Interviewer: The starting design is a 70-residue minibinder against a bacterial protein containing a transcription elongation factor GreA/GreB C-terminal domain.

Target: MSRAFVKEDSDQPEHLPDRPLSPHPNYMTLEGHRRMQAQLQQCEQEITALKAGDDWAASTRLPALERDLRYYRARLKTAQVLEPASPAATSVRFGCSVHFVDERDNEHQFRIVGEDQADIAQGLLSWTSPLAKALLGRSLGDCVRWQRPAGDLEIEITAIDSGCLD

Starting design: MSEEEREELFIDTIDPDLLESYEEVFEEIEEELGEDASEEEILERMREYFSPFPENNYRYAVRYFLRRRR

This is the structural model for those sequences.
Amino acid sequence: MSRAFVKEDSDQPEHLPDRPLSPHPNYMTLEGHRRMQAQLQQCEQEITALKAGDDWAASTRLPALERDLRYYRARLKTAQVLEPASPAATSVRFGCSVHFVDERDNEHQFRIVGEDQADIAQGLLSWTSPLAKALLGRSLGDCVRWQRPAGDLEIEITAIDSGCLD
Amino acid sequence: MSEEEREELFIDTIDPDLLESYEEVFEEIEEELGEDASEEEILERMREYFSPFPENNYRYAVRYFLRRRR
């Protein structure tokens, strides 16, 4: 029997291994939780559409989409939605936006968010990152060392916005 | 902020262990596709490995690796 026949049928992986899950607590903002619910729904819809169609080339994406679906379901199952308790936060906590200035006089603003929400282009900093770990628990006016590959910088916290609305 | 500044900020804020993981996968992909592979070709392969993690997290990594190696 020729492997050529089997190779033609084997262009579709049967099952992909699960993505590793983070060992950290699965904190999310309310927005992050809602976004992942939407991502799950979109993933389910795409899987349903592919299974209903006859386009075998498009169906080669099913194993990856099903792996993504399992990831979303696992993360949503363990999600802990955290919202700041008070708009008058005096220390940096999960969900806060932190403003700071570095010793080069550059201003920075990040919101500390869950791992799945991290997007530095949007100013969203994972709470597990080294910078977030250095900022968490700090107070307004604190000087903190920002460890970076290019060299450490001193930073000073200039504002903390809890993200809590009245 | 320019894209170059965003890439530098990403490198300054990413978990070093995660960046190393991206680099290992990037090097494997580059060996398979060759030095002439476009950013988009490499990103398509990175998506196969890292989806559904946020794409910006490894997109900036890929751009950083390409700049330093080419």

How does it sit?

Designer: The structures are computed, and every binding outcome reflects a model's assessment of the interface, not a measurement. In the binder's first helix, Leu9, Phe10 and Thr13 cover a hydrophobic patch of target Phe110, Ile120, Leu125 and Trp146, while Asp12 forms a salt bridge with target Arg148. The binder's third helix and the following loop reach target Arg19, Arg67, Asp68, Tyr71 and Tyr72.

Interviewer: Binder Leu9 rests against target Phe110, Ile120 and Trp146, and loop residue Asp15 grazes target Pro130. Does L9W/D15W make the binder less sticky?

Designer: Yes, it is predicted to be far less sticky, with no reliable placement on the target. Tryptophan may be too bulky for the space leucine fills, though either change could be responsible.

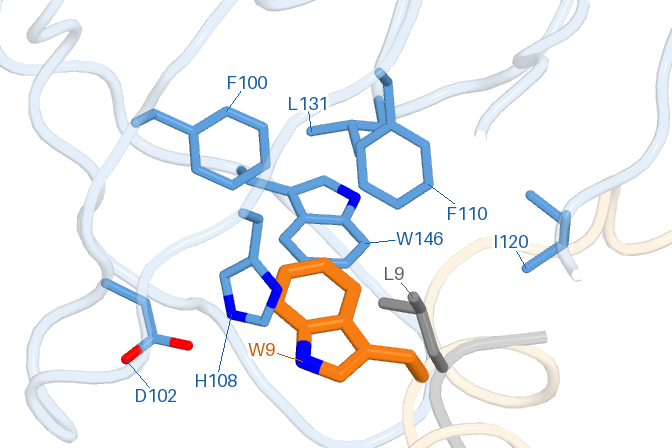
L9W near target Phe110, Ile120 and Trp146, with the old side chain gray, the new one orange and target residues blue. Dashes in these pictures mark polar contacts in a single prediction; the text follows the consensus of the predictions, so the two can differ.

Interviewer: In the binder's first helix, Ile11 brushes target Pro149 and Thr13 lies against target Ile120 and Leu125. How does I11M/T13M change binding?

Designer: It sharply erodes predicted binding, and no convincing complex forms. Methionine suits hydrophobic surfaces, but its length may be hard to fit where threonine sits. That is only a guess, since both positions change together.

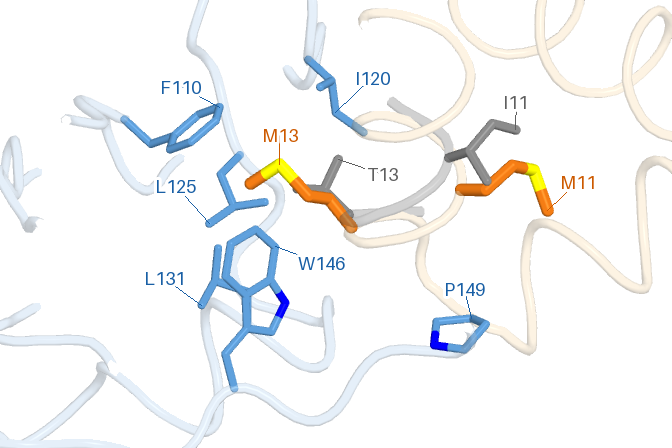
I11M/T13M with target Ile120, Leu125, Trp146 and Pro149.

Interviewer: Neither Arg6 in the binder's first helix nor Tyr58 in its fourth touches the target consistently. Is R6L/Y58A expected to keep, gain or lose binding?

Designer: It is likely to gain binding, and becomes the best design so far. Leu6 now meets target Ala121, plausibly extending the hydrophobic contact, although Ala58, still off the interface, could help indirectly. Binder Pro52 loses its contact with target Asp68. Both changes carry forward.

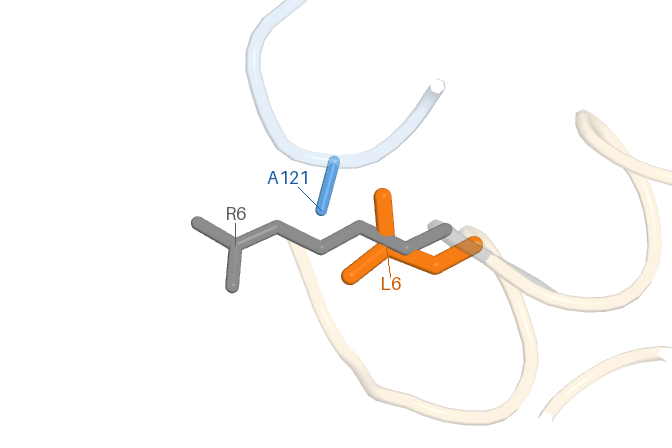
R6L beside target Ala121.

Interviewer: Binder Tyr60, in the fourth helix, leans on target Ile120, while Ile11 only skims target Pro149. Does I11R/Y60A make a weaker binder?

Designer: Yes, a much weaker one in the prediction. Arg11 settles against target Pro149, but Ala60 makes no lasting contact. Binder Leu9 also parts from target Trp146, and binder Ser51 loses its backbone hydrogen bond to target Arg19. Removing the aromatic ring may deprive the hydrophobic patch of support.

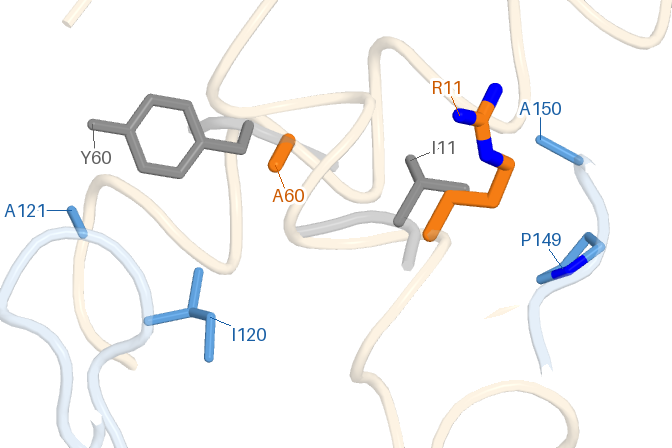
I11R/Y60A with target Ile120, Ala121 and Pro149.

Interviewer: Binder Phe10 touches target Ile120, and Asn57, in the binder's fourth helix, hydrogen-bonds to that residue's backbone. Would F10V/N57K be a step backward?

Designer: Yes, predicted binding worsens greatly, leaving the binder's position uncertain. Valine may be too short to reach, and lysine may be unable to reproduce asparagine's hydrogen bond. This mutant cannot separate those possibilities.

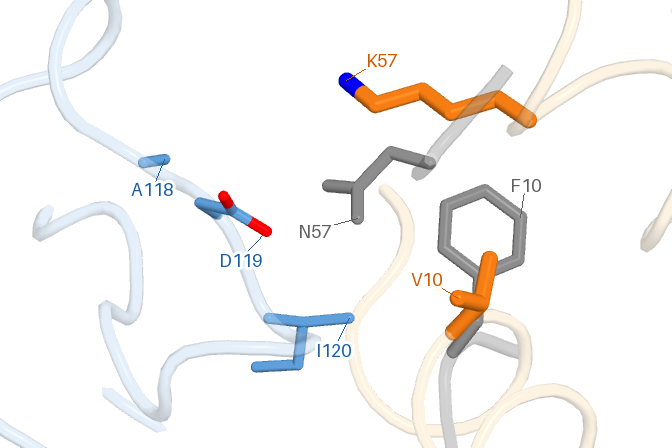
F10V/N57K near target Ala118, Asp119 and Ile120.

Interviewer: F10L/E32R changes that same Phe10 on target Ile120, plus Glu32 in the binder's second helix, which has no regular partner. Does the binder become less sticky?

Designer: No, it is predicted to become stickier, so this is now the best design so far. The binder shifts, and Leu10 only brushes target Ile120. Binder Arg47 gains a salt bridge to target Asp68 but approaches the positive target Arg19. Binder Ser51 trades hydrogen bonds with target Arg19 and Asp68 for one to the backbone of target Pro20. Arg32 has no stable contact, so the changed residues' own contacts do not explain the gain.

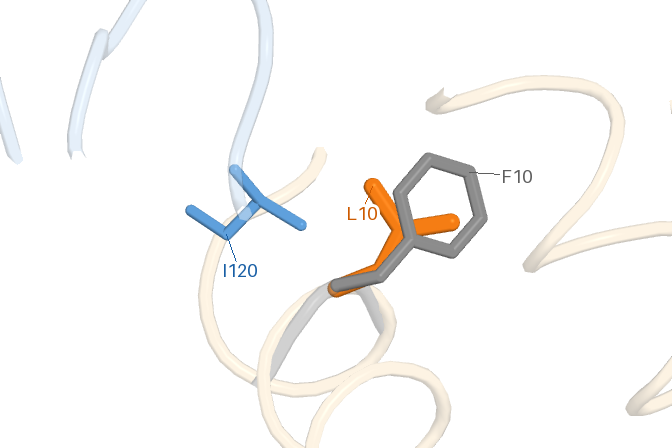
F10L beside target Ile120.

Interviewer: Binder Leu6 sits on target Ala121, with Leu10 at the edge of target Ile120. What does L6V/L10R do to binding?

Designer: It erodes modelled binding severely, and the binder finds no dependable position. Valine shortens one hydrophobic side chain while arginine brings charge beside a nonpolar patch, and either might unseat the first helix.

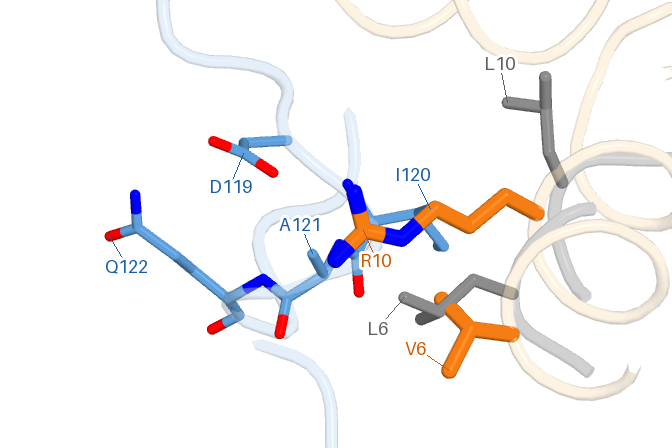
L6V/L10R laid onto the earlier design's pose, near target Ile120 and Ala121.

Interviewer: Binder Leu9 contacts target Phe110, Ile120 and Trp146, and Asp15 now rests on target Pro130. Should L9I/D15E keep, gain or lose binding?

Designer: It is likely to lose binding. Ile9 keeps the other two partners but misses target Trp146. Glu15 hydrogen-bonds to target Ser126 and Thr128, yet sits near the negative target Glu115, and binder Arg47 loses its salt bridge. Poorer packing and charge repulsion may outweigh the new hydrogen bonds.

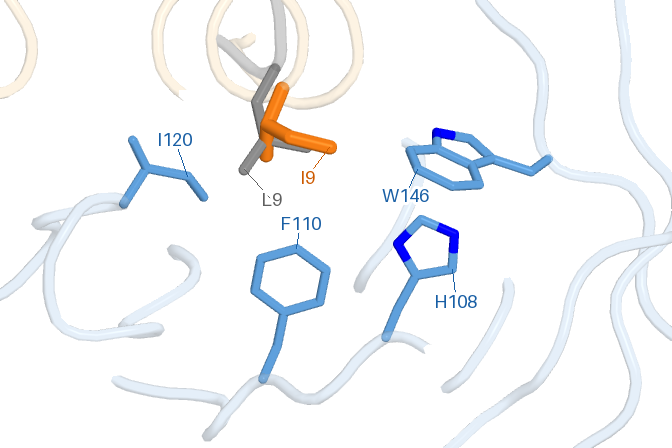
L9I with target Phe110, Ile120 and Trp146.

Interviewer: Binder Asp15 meets target Pro130, while Asn57 lies against target Asp119 and bonds to the backbone of target Ile120. Is the D15V/N57H mutant a weaker binder?

Designer: Yes, it is computed to be far weaker. Val15 touches target Thr128 and Ser129, and His57 keeps asparagine's contacts while adding target Ala118. Those local contacts do not explain the drop. Elsewhere, binder Arg47 and Ser51 lose their bonds to target Asp68 and Pro20, suggesting a disturbed overall fit.

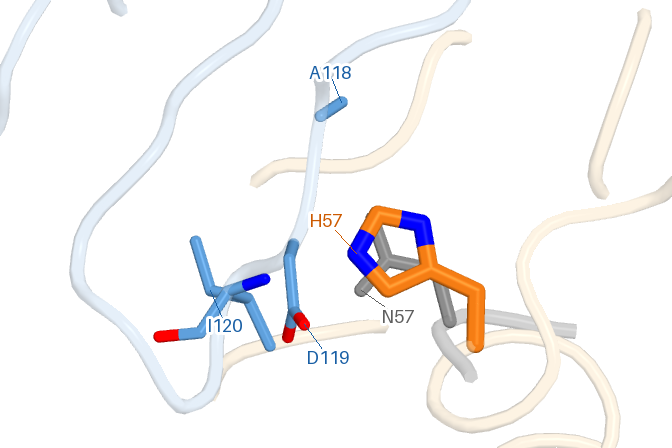
N57H beside target Ala118, Asp119 and Ile120.

Interviewer: Pro52, in the binder's loop, contacts target Ser22, Glu115 and Asp116, and Asn57 holds target Asp119 and Ile120. Would P52G/N57P set the design back?

Designer: Yes, a long way in the prediction, with no trustworthy bound arrangement. Glycine probably loosens the loop, while proline cannot donate asparagine's hydrogen bond and may distort the fourth helix.

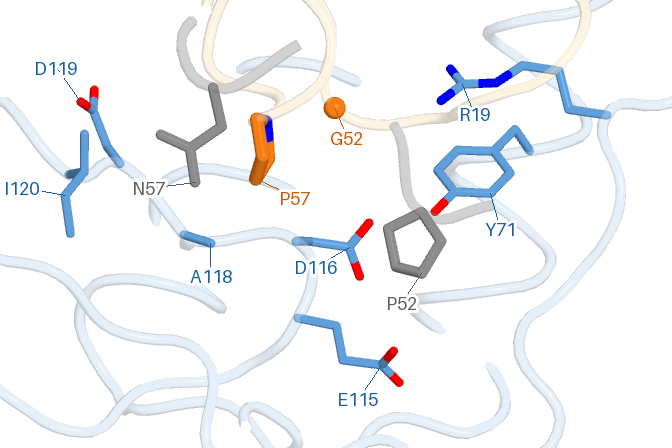
P52G/N57P laid onto the earlier design's pose, near target Glu115, Asp116, Asp119 and Ile120.

Interviewer: L9P/I11R replaces binder Leu9, on target Phe110, Ile120 and Trp146, and Ile11, just reaching target Pro149. Is this mutant less sticky?

Designer: Yes, it is expected to be much less sticky, and it cannot be placed with confidence. Proline lacks the backbone hydrogen a helix needs, so it probably disrupts the first helix as well as removing leucine's packing. Arginine's share is unknown.

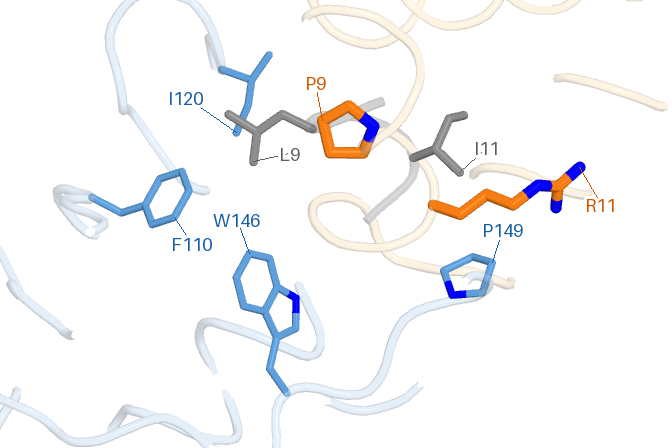
L9P/I11R laid onto the earlier design's pose, near target Phe110, Ile120, Trp146 and Pro149.

Interviewer: Arg47, in the binder's third helix, pairs with target Asp68 but lies near target Arg19 and Arg67. Binder loop residue Pro54 touches target Ala118. How does R47A/P54G affect binding?

Designer: It boosts predicted binding, making this the best design so far. Ala47 has no persistent contact, and Gly54 just grazes target Asp116 and Ala118. The binder shifts, bringing its Ile29 onto target Leu16 and its Asp15 into a hydrogen bond with target Thr128, though near target Glu115. Less repulsion between arginines and a more flexible loop may both permit the new fit.

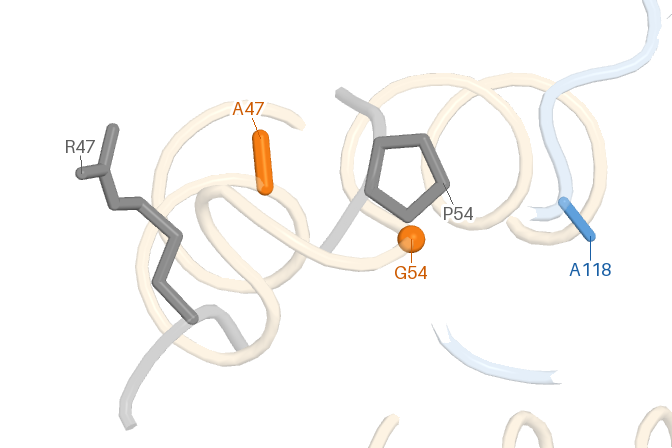
R47A/P54G with target Ala118, the earlier binder laid onto the mutant's pose.

Interviewer: Asp17, in the binder's second helix, has no steady partner. Phe50, in its third, lies against target Arg19 and bonds to it through the backbone. Is D17E/F50Y likely to keep, gain or lose binding?

Designer: It is predicted to keep about the same binding, and is not carried forward. Glu17 stays off the target and Tyr50 preserves both interactions, although binder Asp15 loses its bond to target Thr128. The two aromatic rings probably do the same job.

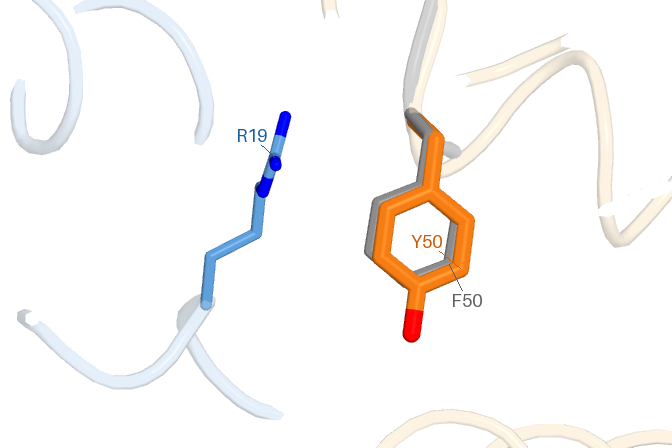
F50Y beside target Arg19.

Interviewer: Binder Tyr49 nestles among target Leu16, Arg19 and Arg67 and hydrogen-bonds to the backbone of target Pro17 and Arg19. Its neighbor Phe50 also meets target Arg19. Does Y49F/F50Y weaken the binder?

Designer: No, modelled binding is essentially unchanged, and the best design so far stands. Phe49 gives up the hydrogen bonds but keeps the packing and adds target Pro20, while Tyr50 holds target Arg19. The ring at position 49 seems to matter more than its hydroxyl.

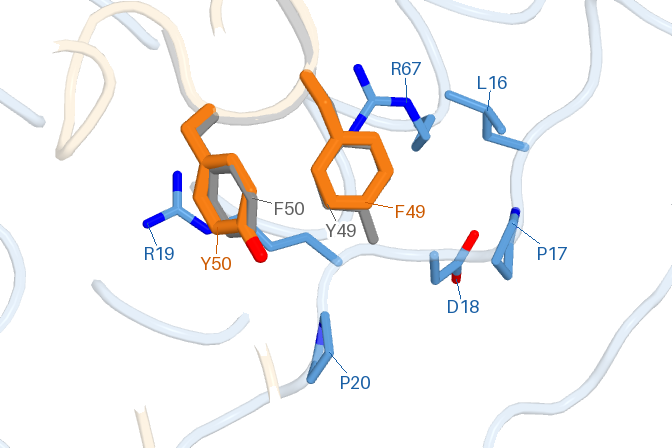
Y49F/F50Y with target Leu16, Pro17, Arg19, Pro20 and Arg67.

Interviewer: Ile29, in the binder's second helix, touches target Leu16. Phe53, in its loop, fits among target Arg35, Met36, Gln39, Tyr72 and Asp116, with a backbone bond to target Arg19. Would I29V/F53L be a step backward?

Designer: Yes, predicted binding falls steeply. The binder moves, Val29 loses touch with the target, and Leu53 merely skims target Ala118. Leucine may fail to fill the site that holds the flat ring, and the shorter valine may add to the loss.

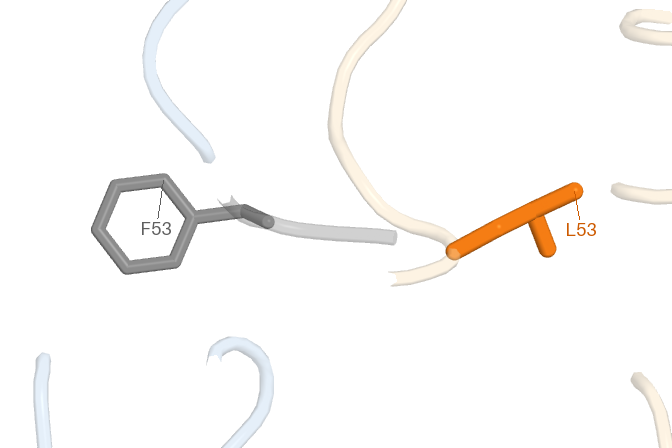
F53L, with the earlier binder laid onto the mutant's pose and no target residue close enough to draw.

Interviewer: In the same binder loop, Ser51 makes a backbone hydrogen bond to target Tyr72, and Pro52 rests on target Gln39. Does S51P/P52G reduce stickiness?

Designer: Yes, greatly, according to the prediction. Pro51 meets target Asp68, Gly52 has no lasting contact, and binder Ile29, Arg32 and Tyr49 all come away from target Leu16. Moving the proline probably reshapes the loop and unsettles the neighboring interface.

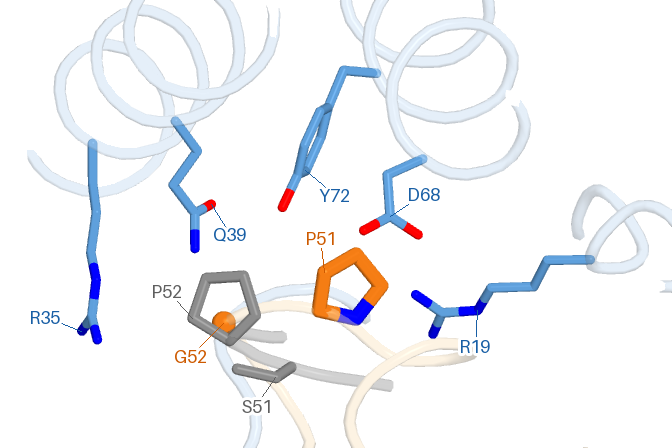
S51P/P52G near target Gln39, Asp68 and Tyr72.

Interviewer: Which design comes out best overall?

Designer: The one carrying R6L/F10L/E32R/R47A/P54G/Y58A. It is predicted to bind far better than the start, with a confidently modelled interface.

Its sequence is: MSEEELEELLIDTIDPDLLESYEEVFEEIEERLGEDASEEEILERMAEYFSPFGENNARYAVRYFLRRRR

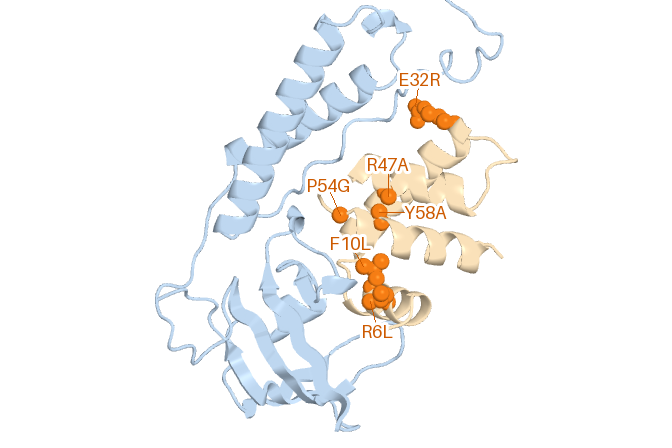
The whole final complex, with the target pale blue, the binder pale orange and side chains that differ from the start as orange spheres.

Interviewer: What does this target want from a binder?

Designer: The changes come in pairs, so preferences at single positions are inferences. The predictions favor covering the target's hydrophobic patch of Phe110, Ile120, Ala121, Leu125 and Trp146 with leucines at binder positions 6, 9 and 10, a compact Thr13 and an aromatic Tyr60. At its edges, binder Asp12 pairs with target Arg148, and binder Asn57 bonds to the backbone of target Ile120.

Across the rest of the interface, they favor aromatic rings at binder positions 49 and 50 against target Arg19, a hydrophobic Ile29 reaching target Leu16, and Phe53 beside target Met36 and Tyr72. The binder's loop fares best with Ser51, Pro52 and Gly54, alongside a small, neutral residue at position 47 near the target's arginines.

They disfavor mutants that replace binder Leu9 or Asn57, shrink Phe53 or Tyr60, put charge at position 10, move the loop's proline, or introduce proline at the contact positions tried in the helices.